Student: How can a small protein cover a greasy patch while also satisfying the histidines and charged side chains beside it? That is the problem posed by this site on the damage-inducible protein DinB from Shimazuella.

The target sequence is: MFVTIEQFRNESKGLLANTQKLFDTLTDASLEQKITSDHRSLGQIAWHLVESIQLLSMVGLTLPTAKADESQLKSAKYIANQYKKMTESLLNAVTTQWNDQSLQESKELFGQVWKNGETLRFTVINHTIHHCGQMTVLMRQAGLSIPGLFGPTKEDQIAQGKVPLV

The starting minibinder, of 75 residues, is: MKEELELIKEAIKSGSPGSESKVMELFEKYSEIVDSGNASSEQKKIVNDIGWKVFFGEDPDLEEVVSLMEKFLSQ

Predicted structure:
Amino acid sequence: MFVTIEQFRNESKGLLANTQKLFDTLTDASLEQKITSDHRSLGQIAWHLVESIQLLSMVGLTLPTAKADESQLKSAKYIANQYKKMTESLLNAVTTQWNDQSLQESKELFGQVWKNGETLRFTVINHTIHHCGQMTVLMRQAGLSIPGLFGPTKEDQIAQGKVPLV
Amino acid sequence: MKEELELIKEAIKSGSPGSESKVMELFEKYSEIVDSGNASSEQKKIVNDIGWKVFFGEDPDLEEVVSLMEKFLSQ
């Protein structure tokens, strides 16, 4: 749970910047990568992250909506740019529209009553980390090189003259 | 809303990459009805279920979501 706006800003800024690195690595072709036809594609997960930011308007933040037509949903560059715009808008909205007391206020979201500081933890931090994990697996399956997020990648270790674990 | 729902069904059948976004757009309209106080308690439960499935469900079953949206309209 976040109890100060500064805690949220500091923790989310690093995570969202690292997630932007994944978005910037996407290619148009990679967006079609799936585990099977019954699962979201890489592009669908990426766009879901972009759209999910506007969820916080349901708990009292004024935020833009992300929109894309079908050709824009096939553009990795468009999706990455929209992620940047939406995450910048989120950080600005939380820092200018809310204060530390706002984080102690309770709001209902889908029948659950949470403090706004809990909602930010679940919907921004935990949700983004979860989908980043899905994205890195699908990006590897699509043949992409993954930027280091929490530690060195296979590519980072090879560049350092090391033998990767697998 | 019925017309919009039929367009969503068509998008799902054709495998359109925008199917989830169309579902999200219609969900927002349902949420506005609930927030305005013009919804029954059953309609509110349906919207809450849709919201959980769409935002936090893994690989949401869009046909199931459409069925819930039809149930909302029939209330």

Tutor: It has to balance burial of nonpolar surface with hydrogen bonding. All structures and outcomes here are computed, with nothing measured in a laboratory. Each design is made from, and compared with, the best so far, called the template.

Student: What does Gly18Asn + Phe56Gln + Asp59His do to the starting binder?

Tutor: Predicted affinity falls sharply. Phe56, on binder helix 3, nestles among the target's Leu55, Phe110, Phe122, Thr123 and His127, and glutamine gives up that packing. In the following loop, His59 lacks the aspartate's hydrogen bonds to target His39 and Arg40, while binder position 18 stays peripheral. Losing the buried ring is a likely cause, though it isn't isolated.

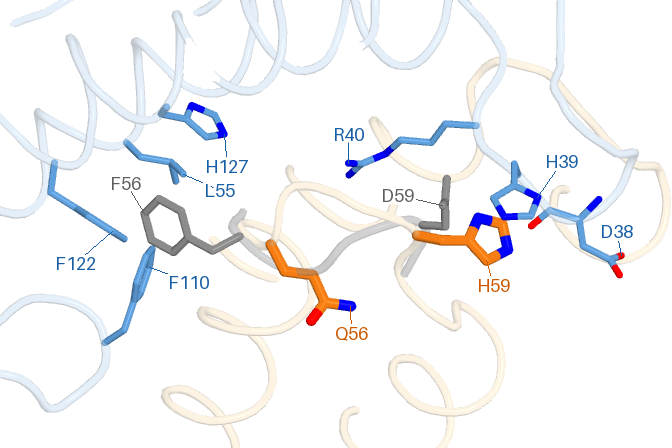
Phe56Gln and Asp59His, with old side chains gray, new ones orange and target residues, including His39, Phe110 and Phe122, blue. In every panel, a dashed line is a polar contact in that particular model; the discussion ignores those that don't recur across predictions.

Student: What about Glu28Asp?

Tutor: It is predicted to be harmless, with no gain, so the template stays. The shorter side chain on helix 2 no longer reaches target Gln54, suggesting that this hydrogen bond contributes little.

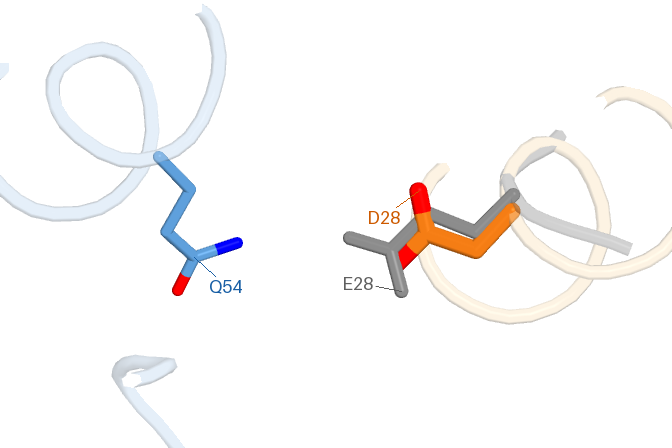
Glu28Asp beside target Gln54.

Student: And Gly51Met?

Tutor: This design is predicted to bind much more weakly. Gly51, on helix 3, only grazes target Phe110. Methionine reaches that ring and target Leu55 and Met58, but the binder's Phe27 and Phe55 lose contact with Phe110, and its Trp52 leaves target Trp114. The added bulk probably crowds out its aromatic neighbours.

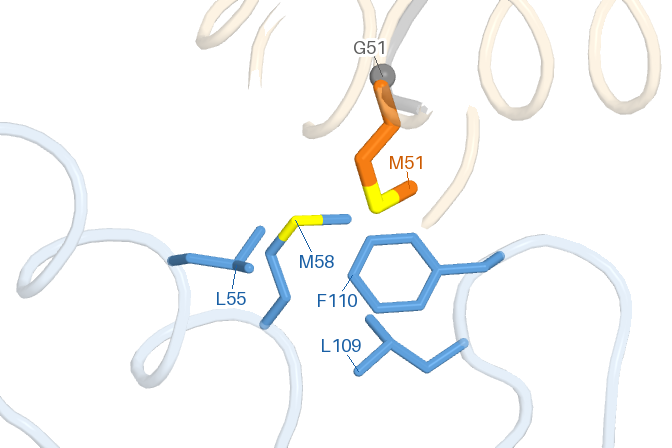
Gly51Met with target Leu55, Met58, Leu109 and Phe110.

Student: How does Glu58Asp fare?

Tutor: Predicted affinity rises, and this becomes the template. Either acid in this binder loop hydrogen-bonds to target His130 and Gln134 and rests against His130, so the contacts don't explain the gain. Perhaps the shorter side chain gives up less freedom on binding.

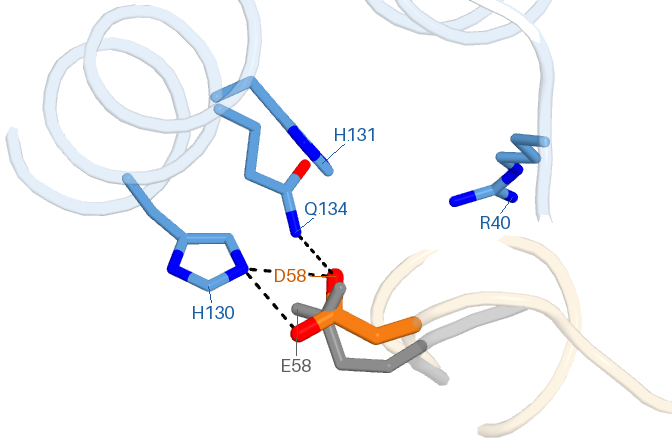
Glu58Asp with target Arg40, His130, His131 and Gln134.

Student: What happens with Trp52Met + Asp58Asn + Asp59Gly?

Tutor: Together they are predicted to impair binding severely. In the template, Trp52 lies against target Phe110, Gln112, Trp114 and Phe122 and hydrogen-bonds to the Phe110 backbone, while the loop aspartates bond to target histidines. The mutations remove a broad ring and both charges, but the binder cannot be placed reliably, so its new contacts are unknown.

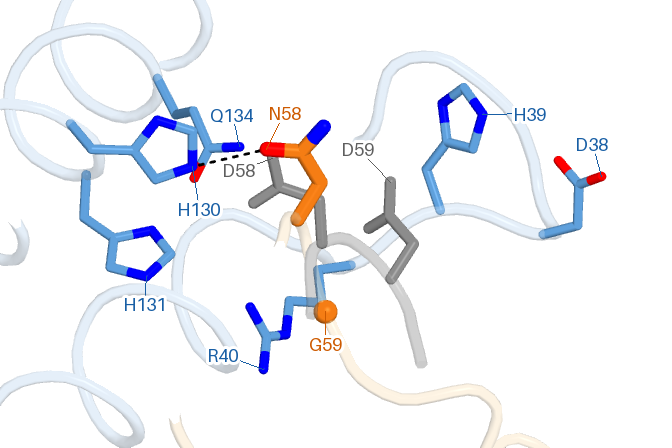
Asp58Asn and Asp59Gly with target residues including His39, Arg40, His130 and Gln134.

Student: And Ser21Glu + Trp52Ala?

Tutor: There is a large decrease in predicted affinity. Ser21, on helix 2, hydrogen-bonds to target Trp47 and Glu51. Glutamate keeps the Trp47 bond but brings a like charge close to Glu51, and alanine loses nearly all of the tryptophan's contacts. Repulsion and lost packing may both contribute, despite a new salt bridge from binder Glu28 to target Lys67.

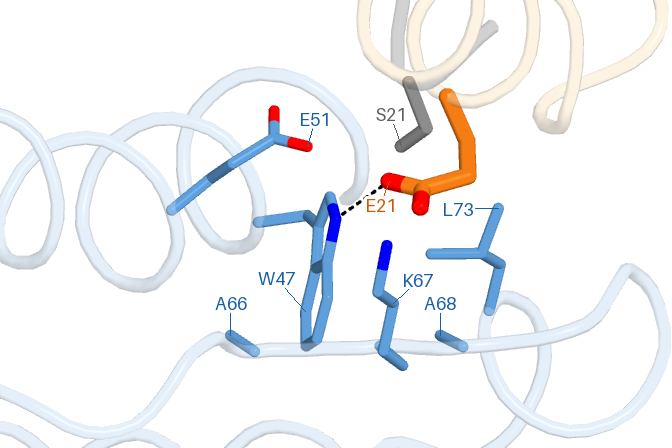
Ser21Glu with target residues including Trp47, Glu51 and Lys67.

Student: What does Pro17Leu + Asp61Asn do?

Tutor: The design is predicted to bind more tightly, and both mutations enter the template. Pro17, in the loop before helix 2, only brushes the target. Leucine settles against target Leu73 and Lys74, and the backbones of binder residues 17 and 18 now bond to target Glu70. Unlike proline, leucine has a backbone NH to donate. Binder residue 61 makes no lasting contact either way, so Leu17 is the likelier contributor, though untested alone.

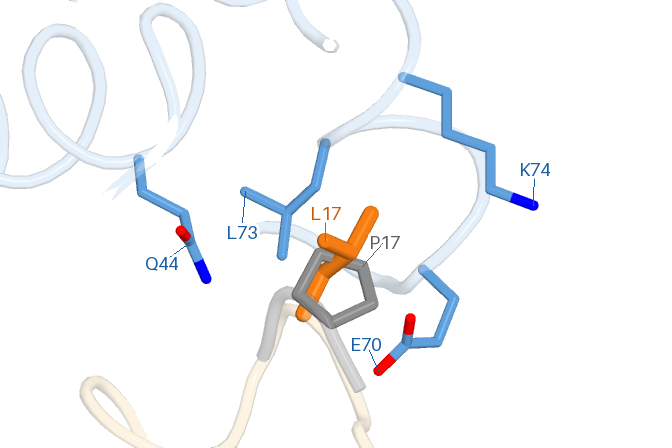
Pro17Leu with target Gln44, Glu70, Leu73 and Lys74.

Student: How about Glu20Arg + Gly51Ile + Phe55Leu?

Tutor: That combination is predicted to be very harmful. No trustworthy arrangement of the complex emerges, so only the old contacts offer clues. Arginine replaces the salt-bridge partner of target Arg40 with a like charge, isoleucine adds bulk near target Phe110, and leucine removes a ring that touches target Ser52, Leu55 and Phe110. Any of these could matter.

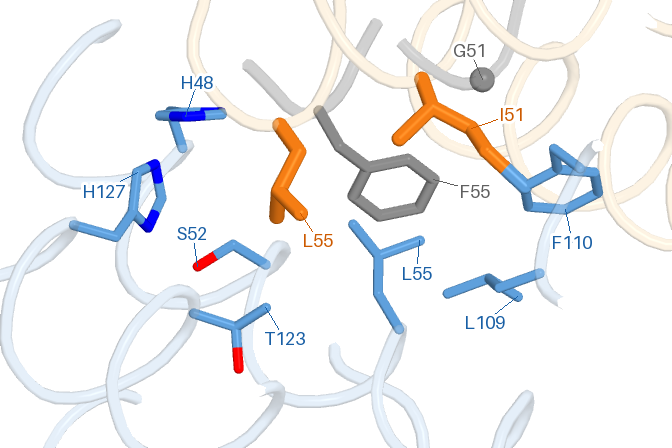
Phe55Leu and Gly51Ile with target residues including His48, Ser52, Leu55 and Phe110.

Student: And Leu17Glu + Ser21Gln + Gln75Leu?

Tutor: Predicted affinity decreases. Glu17 loses leucine's packing, and the nearby backbone bonds to target Glu70 disappear, plausibly because an acid is poorly suited beside that carboxylate. Gln21 keeps the bond to target Trp47 but trades the one to Glu51 for the target's Ala68 backbone. The binder's terminal residue 75 has no stable contact in either form.

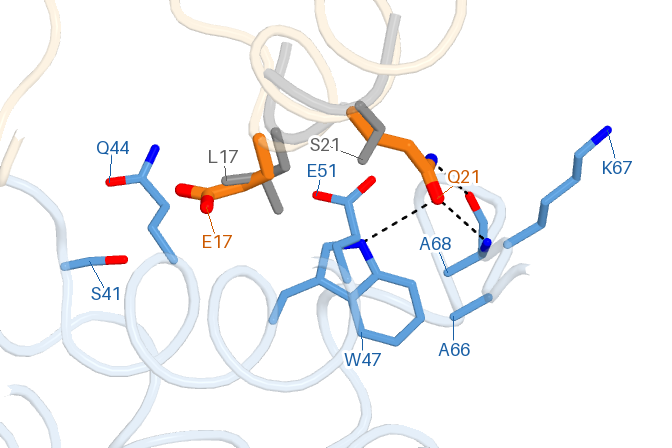
Ser21Gln and Leu17Glu with target residues including Gln44, Trp47, Glu51 and Ala68.

Student: What comes of Leu17Arg + Glu20Asp + Phe56Leu?

Tutor: It is predicted to bind far more weakly. Arg17 finds a salt bridge with target Glu32, but Asp20 loses the one with target Arg40, and binder Ser21 loses its hydrogen bonds. Leu56 retains only target Phe110 and Phe122 from the ring's pocket. The smaller side chains may lack the necessary reach, though their effects can't be separated.

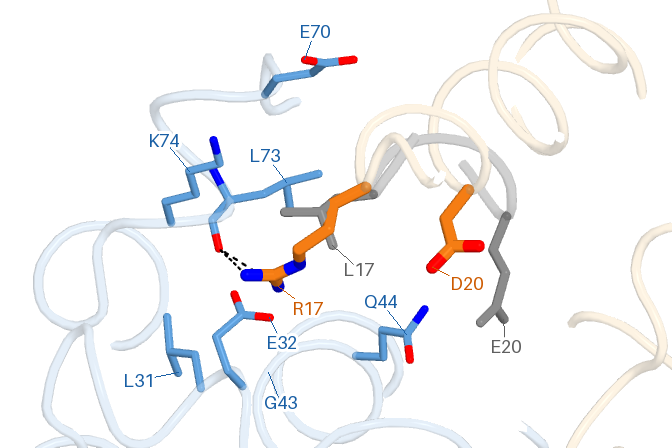
Leu17Arg and Glu20Asp with target residues including Glu32, Gln44 and Leu73.

Student: What about Val54Phe?

Tutor: It is predicted to impair binding. Both side chains on helix 3 merely skim target Arg40 and His48, but the neighbouring binder Phe55 loses its contact with target Ser52 and its backbone bond to target His127. The cost seems indirect, perhaps through a shift of the helix.

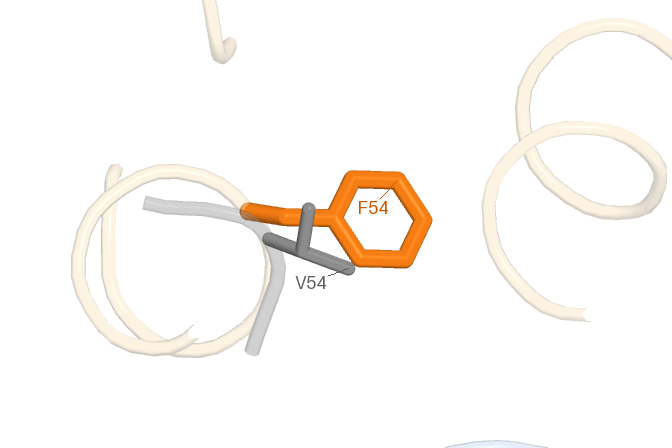
Val54Phe, with no target residue near enough to draw.

Student: And Gly57Pro?

Tutor: Predicted affinity falls. This loop position keeps its backbone bond to target Arg40, but binder Trp52, Phe55 and Phe56 lose contacts with target Phe122, His127 and Leu55, respectively. Proline's restricted backbone may distort the turn out of helix 3.

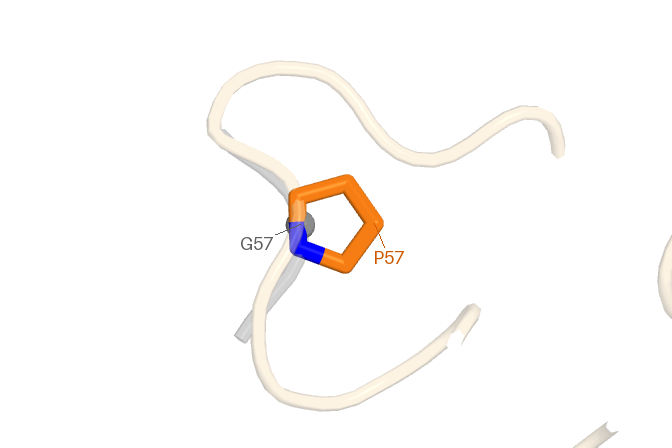
Gly57Pro, with no target residue close enough to show.

Student: What does Gly18Leu + Phe27His + Phe55Trp do?

Tutor: The set is predicted to improve binding, and all three join the template. On helix 2, Leu18 trades glycine's backbone bond for packing against target Asp69, Glu70 and Leu73, while His27 keeps target Phe110 but releases Met58. Trp55 loses the backbone bond to target His127, yet keeps the old packing and extends to target Gln54 and Met58. Broader burial could explain the gain, but no single mutation can take the credit.

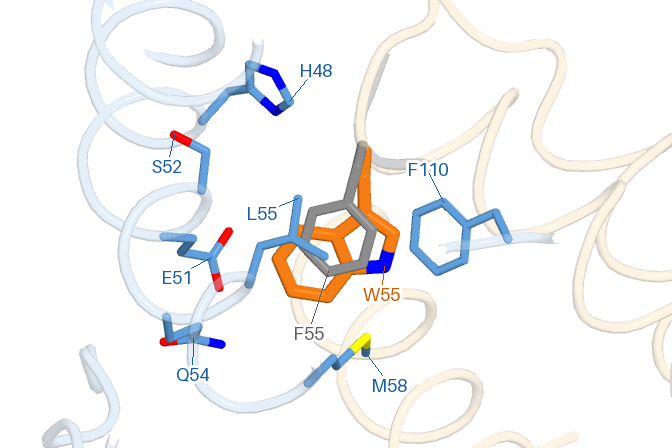
Phe55Trp with target residues including Ser52, Gln54, Leu55, Met58 and Phe110.

Student: How does Ser41Pro + Ser67Asp fare?

Tutor: Predicted affinity is essentially unchanged, and the template is kept. These positions, on binder helices 3 and 4, make no persistent contact with the target before or after.

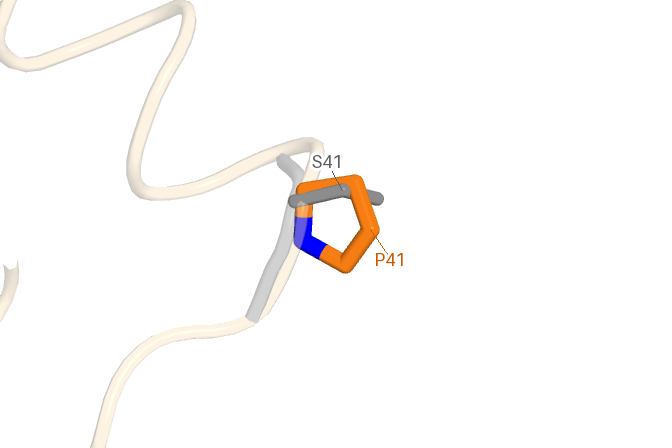
Ser41Pro, with no target residue within drawing range.

Student: And Lys9Tyr + Ser31Ala + Ser41Pro?

Tutor: Predicted affinity falls steeply. Ser31, on helix 2, loses a faint touch with target Met58, and binder positions 9 and 41 stay off the interface, so direct contacts don't explain it. Elsewhere, binder Ser16 and Leu17 lose their bonds to target Glu70, and Leu17 leaves target Leu73. Tyr9, on helix 1, might disturb that loop, but this is conjecture.

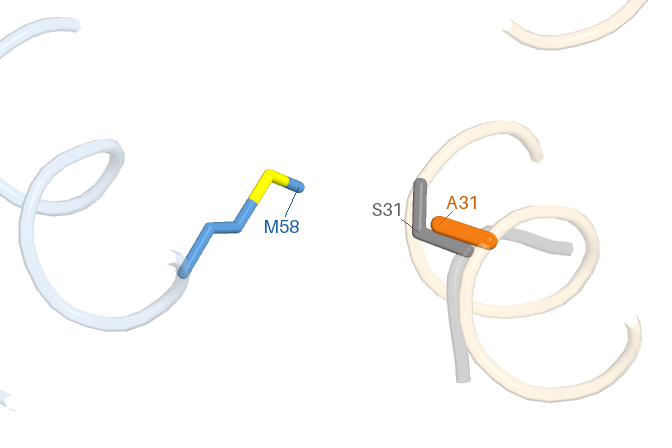
Ser31Ala beside target Met58.

Student: Which design comes out best overall?

Tutor: The one carrying Pro17Leu + Gly18Leu + Phe27His + Phe55Trp + Glu58Asp + Asp61Asn. It is predicted to bind far more tightly than the start, and its interface is modelled with confidence.

Its sequence is: MKEELELIKEAIKSGSLLSESKVMELHEKYSEIVDSGNASSEQKKIVNDIGWKVWFGDDPNLEEVVSLMEKFLSQ

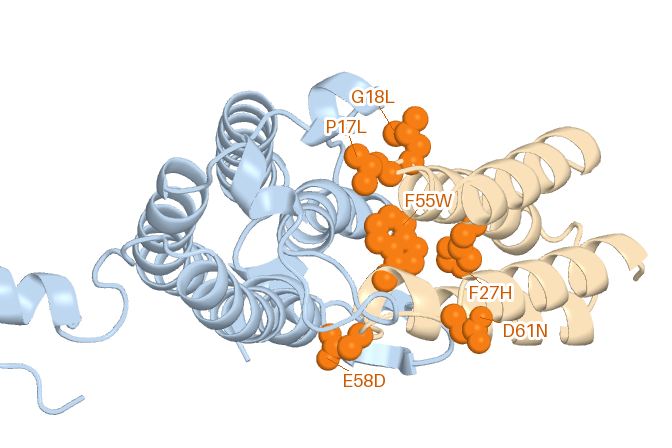
The whole final complex, with the target pale blue, the binder pale orange and side chains that differ from the start as orange spheres.

Student: So what does this target want from a binder?

Tutor: The predictions favor large aromatics on helix 3, with Trp52, Trp55 and Phe56 covering the patch around target Leu55, Phe110 and Phe122. They favor glycine at binder positions 51 and 57, apparently to leave room and allow the turn.

Around that core, they favor binder Asp58 facing target His130 and Gln134, Asp59 facing target His39, Glu20 paired with target Arg40, and a small Ser21 bonding to target Trp47 and Glu51. Leucines at binder positions 17 and 18 cover target Leu73, while the adjoining loop bonds to target Glu70.

The predictions argue against bulk at binder position 51, phenylalanine at 54 and proline at 57. Less directly, since these mutations come in combinations, they also discourage acids at 17 or 21 and smaller replacements for the aromatics at 52, 55 and 56.